A lone tryptophan stood out among the charged side chains and leucines of the binding site on the target, a STAS/SEC14 domain-containing protein from Hymenobacteraceae. Variants of a 94-residue minibinder were ranked against this largely helical surface. All structures and binding outcomes described here were computed, not measured.

Target sequence: MQVYFKNNNVTFLYDKEAKLGKAVWRGRLQGPELREAYLLLLDMIDRFALTRWLADDRLMEAISPADLRWSLEVYVPRVASSALLRMARLPSQFEENLQSVEVMIDKGHTYDLNLLFRDFSDEQEALAWLMEPL

Starting binder sequence: MKKFSLGDYEVILRHIPYGDEEYSLFRVRKKSADEEDDEENEAVLVMSKKRVMVNYMGELYIFKYSEDDEDLEDLPDEEKVEKAVKLAEKLFNQ

The starting binder laid its strands across the site. Its Ile16, Tyr23, Val44, Val46 and Met53 covered target Leu39 and Leu40, its Tyr18 rested on target Trp70, and its Asn55 and Leu60 met target Phe5. Binder Arg14, Arg27 and Arg51 paired with target Asp46, Asp43 and Glu36, respectively.

The binder bearing Ile16→Ala and Asp37→Gln was predicted to engage the target less tightly than the starting design, which was retained. Ala16 still touched target Leu39, but binder Tyr18 lost contact with target Val74, while loop position 37 stayed peripheral. A methyl group may have filled the space beside the helices poorly, although neither edit was tested alone.

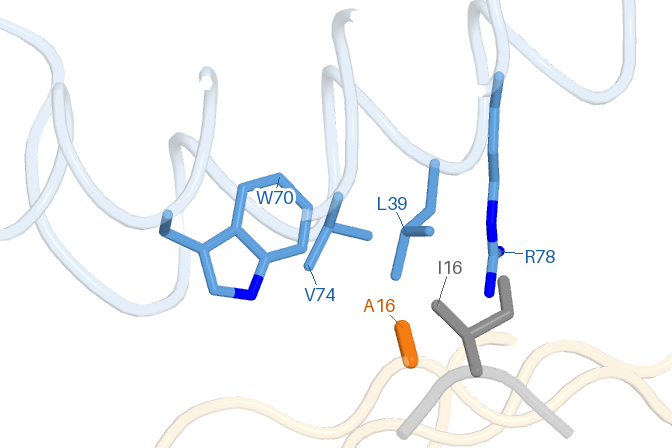
Ile16→Ala, with the old side chain in gray, the new one in orange, and target Leu39, Trp70, Val74 and Arg78 in blue. Each close-up shows one of several predicted models, with close polar atoms joined by dashes; the description keeps to bonds found in a majority of the models.

Introducing Ile16→Met and Asn55→Arg gave a large improvement in predicted binding, and both were carried forward. The longer methionine reached beyond target Leu39 to Arg78. Arg55 kept the asparagine's hydrogen bond to the backbone of target Tyr4 and packed against that residue in place of Phe5. Greater reach at either position may have contributed.

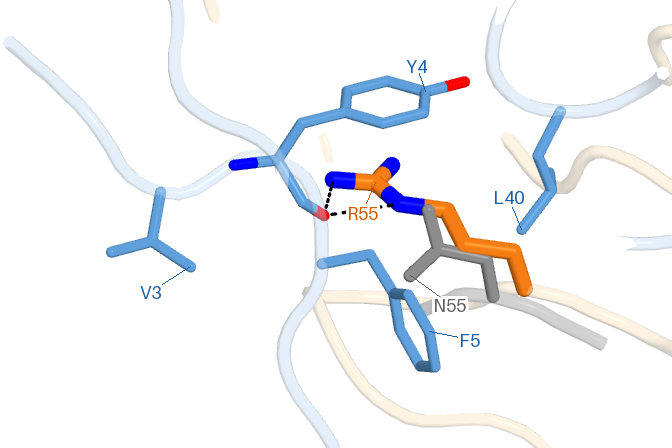
Asn55→Arg beside target Val3, Tyr4, Phe5 and Leu40.

The His15→Trp and Arg55→Leu variant was modelled as engaging the target far less strongly than the best design so far, and was set aside. Leu55 packed against target Tyr4, Phe5 and Leu40 but could not donate the arginine's hydrogen bond. Position 15, previously marginal, gained a backbone hydrogen bond to target Arg78, while binder Val44 left target Leu40. These changes did not establish which edit was responsible.

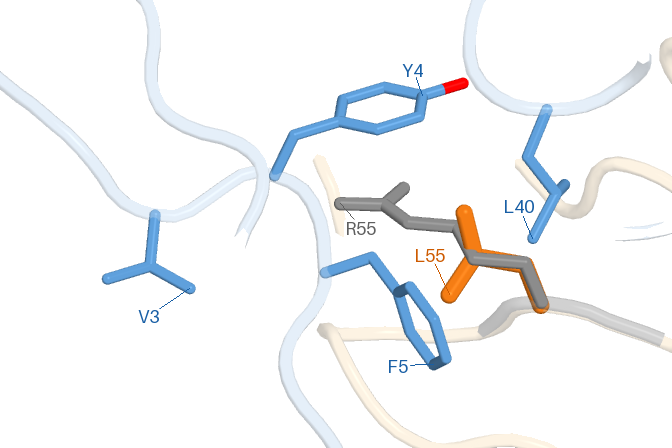
Arg55→Leu with target Val3, Tyr4, Phe5 and Leu40.

For Tyr23→Gln with Leu60→Tyr, the computed outcome was positive for binding, making this the best design so far. Gln23 kept target Leu39 but gave up Arg35, whereas Tyr60 added target Asn7 to the existing Phe5 contact. Binder Met16 also reached target Val74. Wider coverage of the target's strand may have helped, but the edits' contributions were not separated.

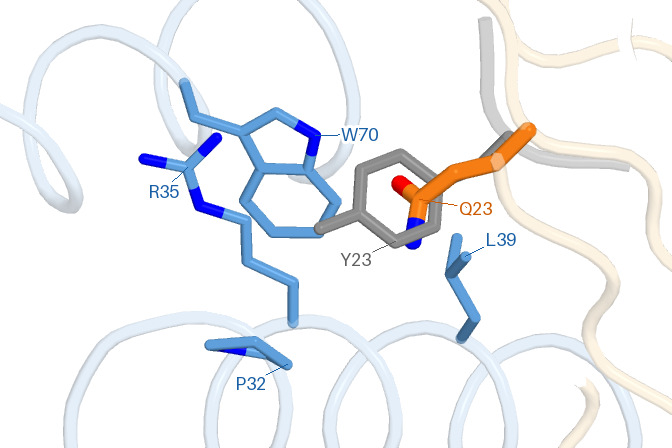
Tyr23→Gln near target Pro32, Arg35, Leu39 and Trp70.

The variant with Met16→Tyr and Tyr60→Glu was expected to bind more strongly than the best design so far, and replaced it. Tyr16 presented a ring to the same target residues that methionine had touched: Leu39, Val74 and Arg78. Glu60 preserved the packing at its position and hydrogen-bonded to target Asn7, despite lying near the like charge of target Glu36. Either the ring or the new bond could have supplied the gain.

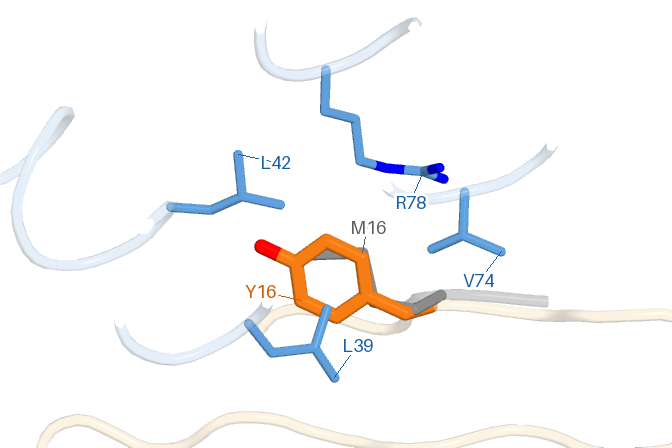
Met16→Tyr among target Leu39, Leu42, Val74 and Arg78.

When binder Glu36→Lys and Arg51→Lys were introduced, the predicted verdict was no change in binding, and neither was kept. Lys36 lost the loop's backbone hydrogen bond to target Arg47. Lys51 preserved the arginine's salt bridges to target Glu33 and Glu36, suggesting that either cation suited this acidic patch.

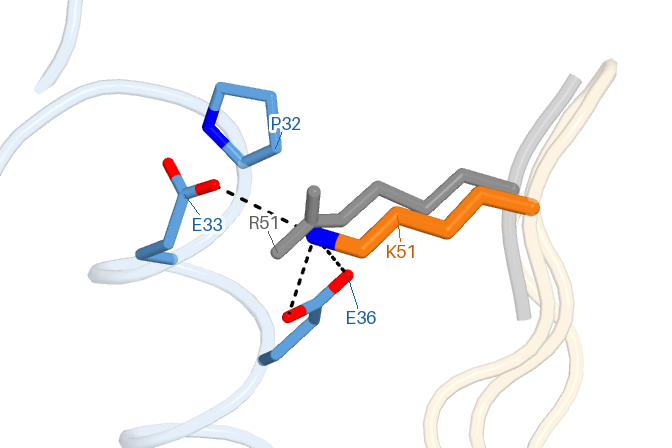
Arg51→Lys facing target Pro32, Glu33 and Glu36.

The binder bearing Tyr16→Ile and Arg55→Asn was predicted to engage about as tightly as the best design so far, which stayed in place. Both edits restored starting residues. Ile16 touched only target Leu39, giving up Val74 and Arg78, while Asn55 kept the bond to the target Tyr4 backbone and removed a positive charge near target Arg47. Reduced repulsion may have offset reduced packing, but the contacts did not readily reconcile this tie with the earlier gains.

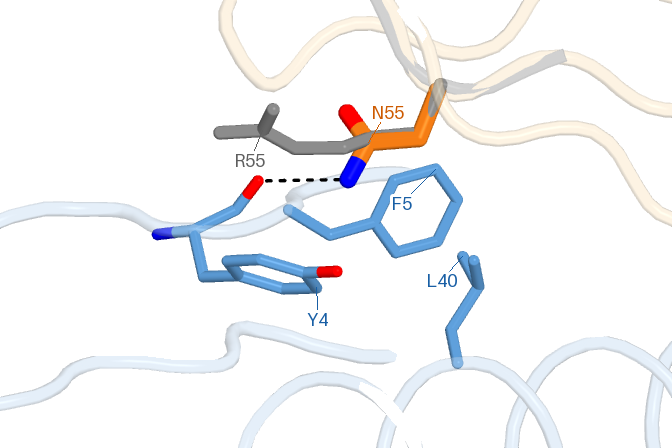
Arg55→Asn beside target Tyr4, Phe5 and Leu40.

Introducing Arg14→Lys and Tyr18→Met produced no appreciable shift in modelled binding, and the pair was dropped. Lys14 maintained the salt bridges to target Asp43 and Asp46. Met18 covered target Trp70, Glu73 and Val74 as tyrosine had, and added Arg69, so a flexible nonpolar chain appeared able to stand in for the ring.

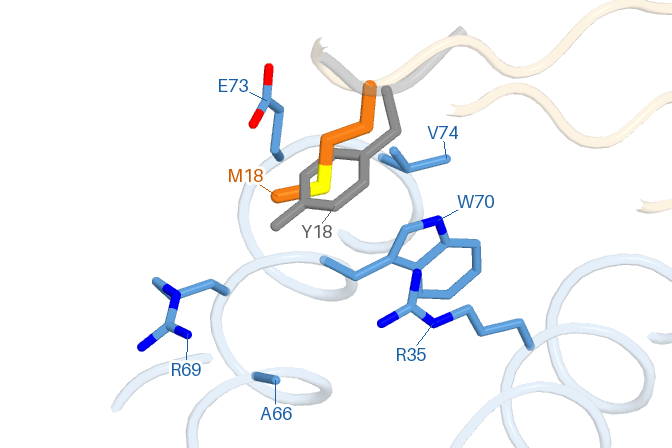
Tyr18→Met with target Arg35, Ala66, Arg69, Trp70, Glu73 and Val74.

The Tyr18→Trp and Glu59→Asn variant engaged the target, by prediction, about as strongly as the best design so far and was not adopted. The indole extended the tyrosine's contacts to target Arg35 and Arg69 and hydrogen-bonded to Glu73. Binder position 59 only grazed target Phe5 and Lys6 in either form. Why the added contacts brought no benefit was unclear.

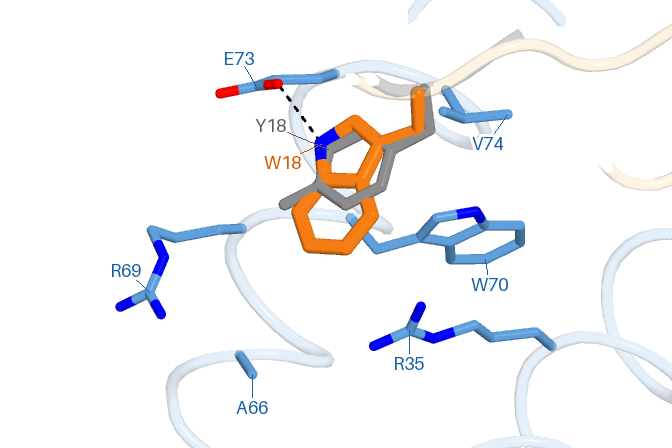
Tyr18→Trp with target Arg35, Ala66, Arg69, Trp70, Glu73 and Val74.

For Asp37→Trp with Arg55→Val, the computed outcome was flat, leaving the best design so far unchanged. Trp37 exchanged a salt bridge to target Lys16 for packing against Tyr4, Arg47 and Phe48 and a hydrogen bond to Tyr14. The short Val55 retained target Phe5 and Leu40 but lost Tyr4, including the backbone bond. The loop's gains may have balanced that loss, or both may have mattered little.

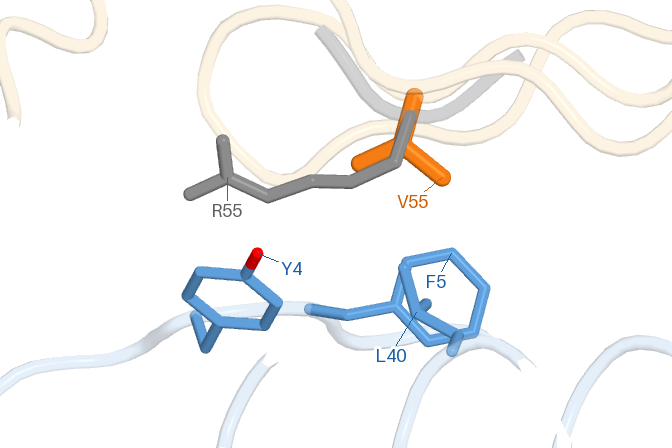
Arg55→Val beside target Tyr4, Phe5 and Leu40.

The variant with Leu25→Val and Glu60→Arg was expected to bind on par with the best design so far and went no further. Val25 held target Leu39 but no longer reached Asp43. Arg60 stayed against target Phe5 while losing both the bond to Asn7 and the unfavorable charge pairing with target Glu36, changes that may have cancelled.

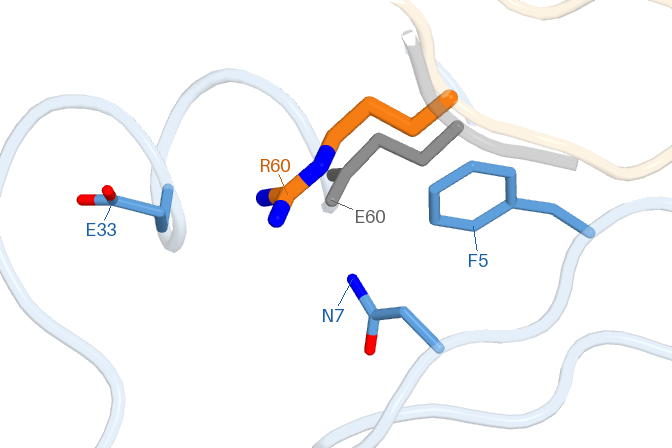
Glu60→Arg near target Phe5, Asn7 and Glu33.

With Arg14→Ser and Arg55→Tyr introduced, the predicted verdict was no change, and neither edit was retained. Serine gave up the salt bridges to target Asp43 and Asp46. Tyr55 remained on target Phe5 and hydrogen-bonded to the backbone of Lys6 instead of Tyr4, while binder Gly58 lost its own bond to target Lys6. The salt bridges from position 14 seemed dispensable in this setting.

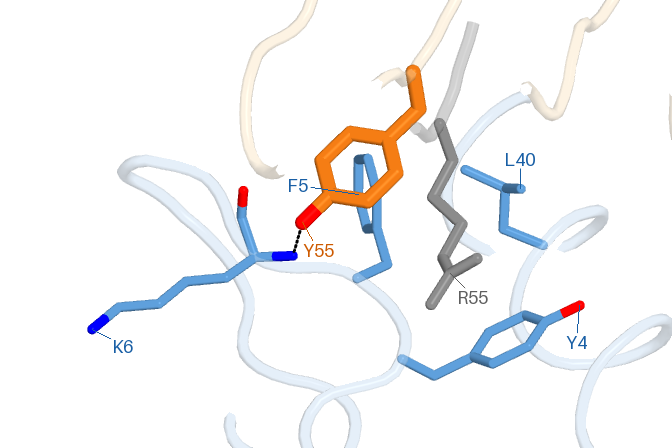
Arg55→Tyr with target Tyr4, Phe5, Lys6 and Leu40.

The binder bearing Glu42→Gly and Ser48→Asn was modelled as engaging about as tightly as the best design so far, and did not displace it. Glycine removed a salt bridge to target Arg47, whereas Asn48 hydrogen-bonded to target Glu36, which serine had scarcely reached. One polar contact may have replaced another, though competition from water often makes such contacts worth little.

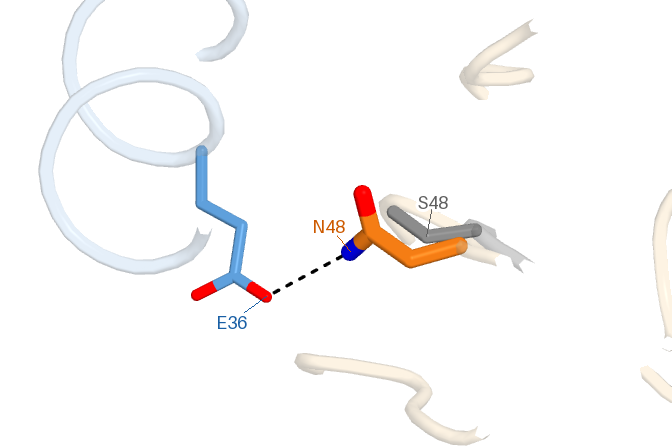
Ser48→Asn next to target Glu36.

Introducing Leu25→Val together with Arg55→Tyr left predicted binding essentially where it was, and the variant was set aside. This time Val25 kept both target Leu39 and Asp43. Tyr55 again moved its hydrogen bond from the backbone of target Tyr4 to that of Lys6 as binder Gly58 let go, suggesting that this strand accepted alternative bonding arrangements.

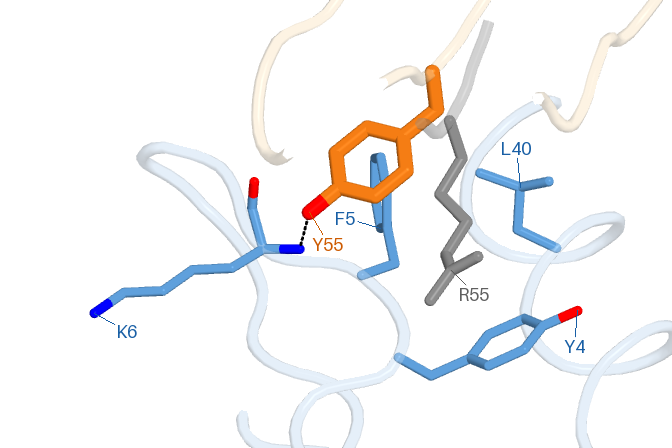
Arg55→Tyr alongside target Tyr4, Phe5, Lys6 and Leu40.

The Gln23→Met and Arg51→Glu variant was computed to engage about as strongly as the best design so far and was not carried forward. Met23 spread from target Leu39 onto Arg35 and Glu36. Glu51 forfeited the salt bridges to target Glu33 and Glu36 and placed a negative charge beside the latter. The methionine's packing may have compensated, or those bridges may have contributed little.

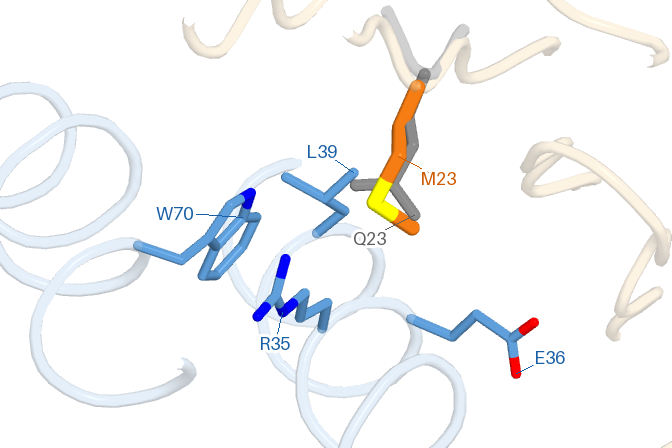
Gln23→Met among target Arg35, Glu36, Leu39 and Trp70.

For Gln23→Tyr with Val46→Ile, the computed outcome was level with the best design so far, which was kept. The restored tyrosine regained target Arg35. Ile46 added target Leu40 to the valine's contacts, but binder Met53 lost that same leucine, so the extra bulk apparently redistributed packing more than it increased it.

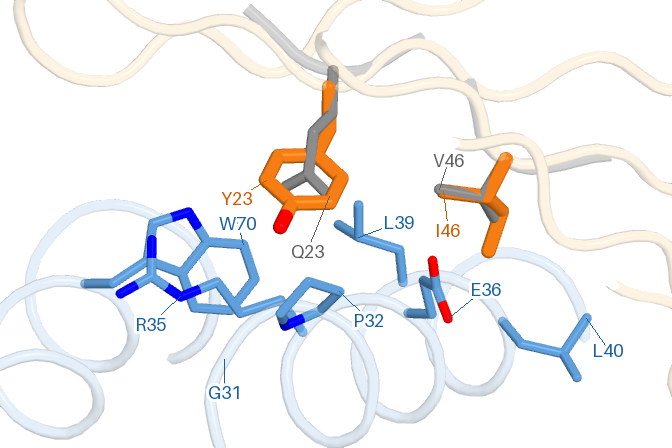
Gln23→Tyr and Val46→Ile with target Pro32, Arg35, Glu36, Leu39, Leu40 and Trp70.

The variant with Gln23→Lys and Arg55→Leu was expected to match the best design so far in binding, and was not adopted. Lys23 added packing against target Arg35. Leu55 kept target Tyr4, Phe5 and Leu40 without the backbone hydrogen bond. This tolerance of leucine pointed to His15→Trp as the likelier cause of the earlier large decline, although the surrounding binder sequence differed.

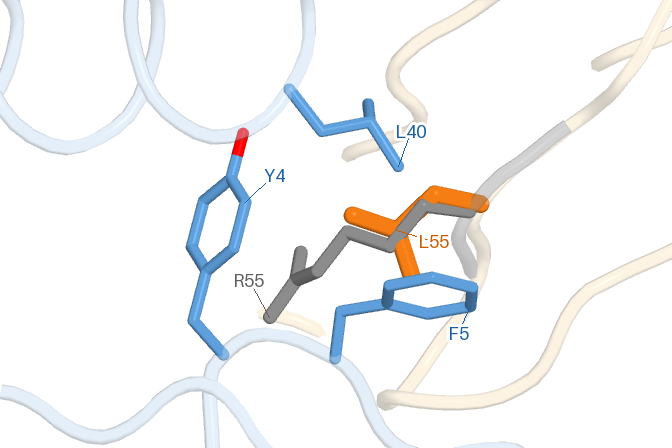
Arg55→Leu beside target Tyr4, Phe5 and Leu40.

When Gln23→Tyr and Glu60→Arg were introduced, the predicted verdict was again no change, and neither was kept. Tyr23 recovered target Arg35, and Arg60 traded its contact with target Asn7 for a salt bridge to Glu33. Binder Arg51 lost its own bridge to that glutamate, so the interaction seemed simply to have passed between arginines.

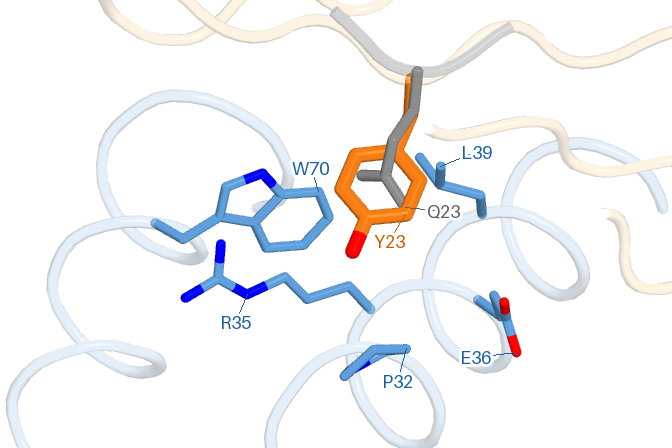
Gln23→Tyr near target Pro32, Arg35, Glu36, Leu39 and Trp70.

The best design overall differed from the start by Ile16→Tyr, Tyr23→Gln, Asn55→Arg and Leu60→Glu. Its predicted binding was far better than that of the starting design, and its interface was modelled with confidence.

Final binder sequence: MKKFSLGDYEVILRHYPYGDEEQSLFRVRKKSADEEDDEENEAVLVMSKKRVMVRYMGEEYIFKYSEDDEDLEDLPDEEKVEKAVKLAEKLFNQ

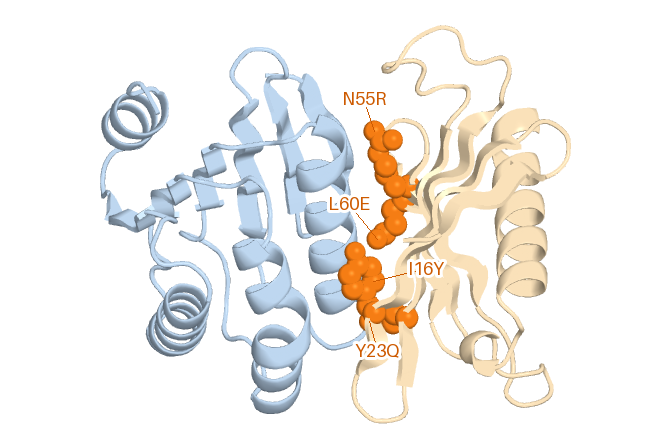
The final complex, with the target in pale blue, the binder in pale orange and side chains that differ from the start as orange spheres.

Taken together, the predictions favored a sheet that covered target Leu39 and Leu40 with nonpolar side chains, here binder Leu25, Val44, Val46 and Met53. They favored a substantial residue at binder position 16, where tyrosine, methionine and isoleucine all appeared in well-ranked designs, and an aromatic residue or methionine at position 18 against target Trp70. Binder positions 55 and 60 covered the target strand around Phe5. Arginine and glutamate supplied hydrogen bonds there, but other residues that preserved packing were tolerated, as were varied side chains at position 23.

Around this core, binder Arg14, Arg27 and Arg51 complemented the target's acidic residues, although variants lacking the salt bridges at 14 or 51 held their rank. Because edits came in pairs, these preferences remained inferences. The predictions gave little reason to add peripheral contacts for their own sake, and argued against the combinations that shrank binder position 16 to alanine or placed tryptophan at position 15.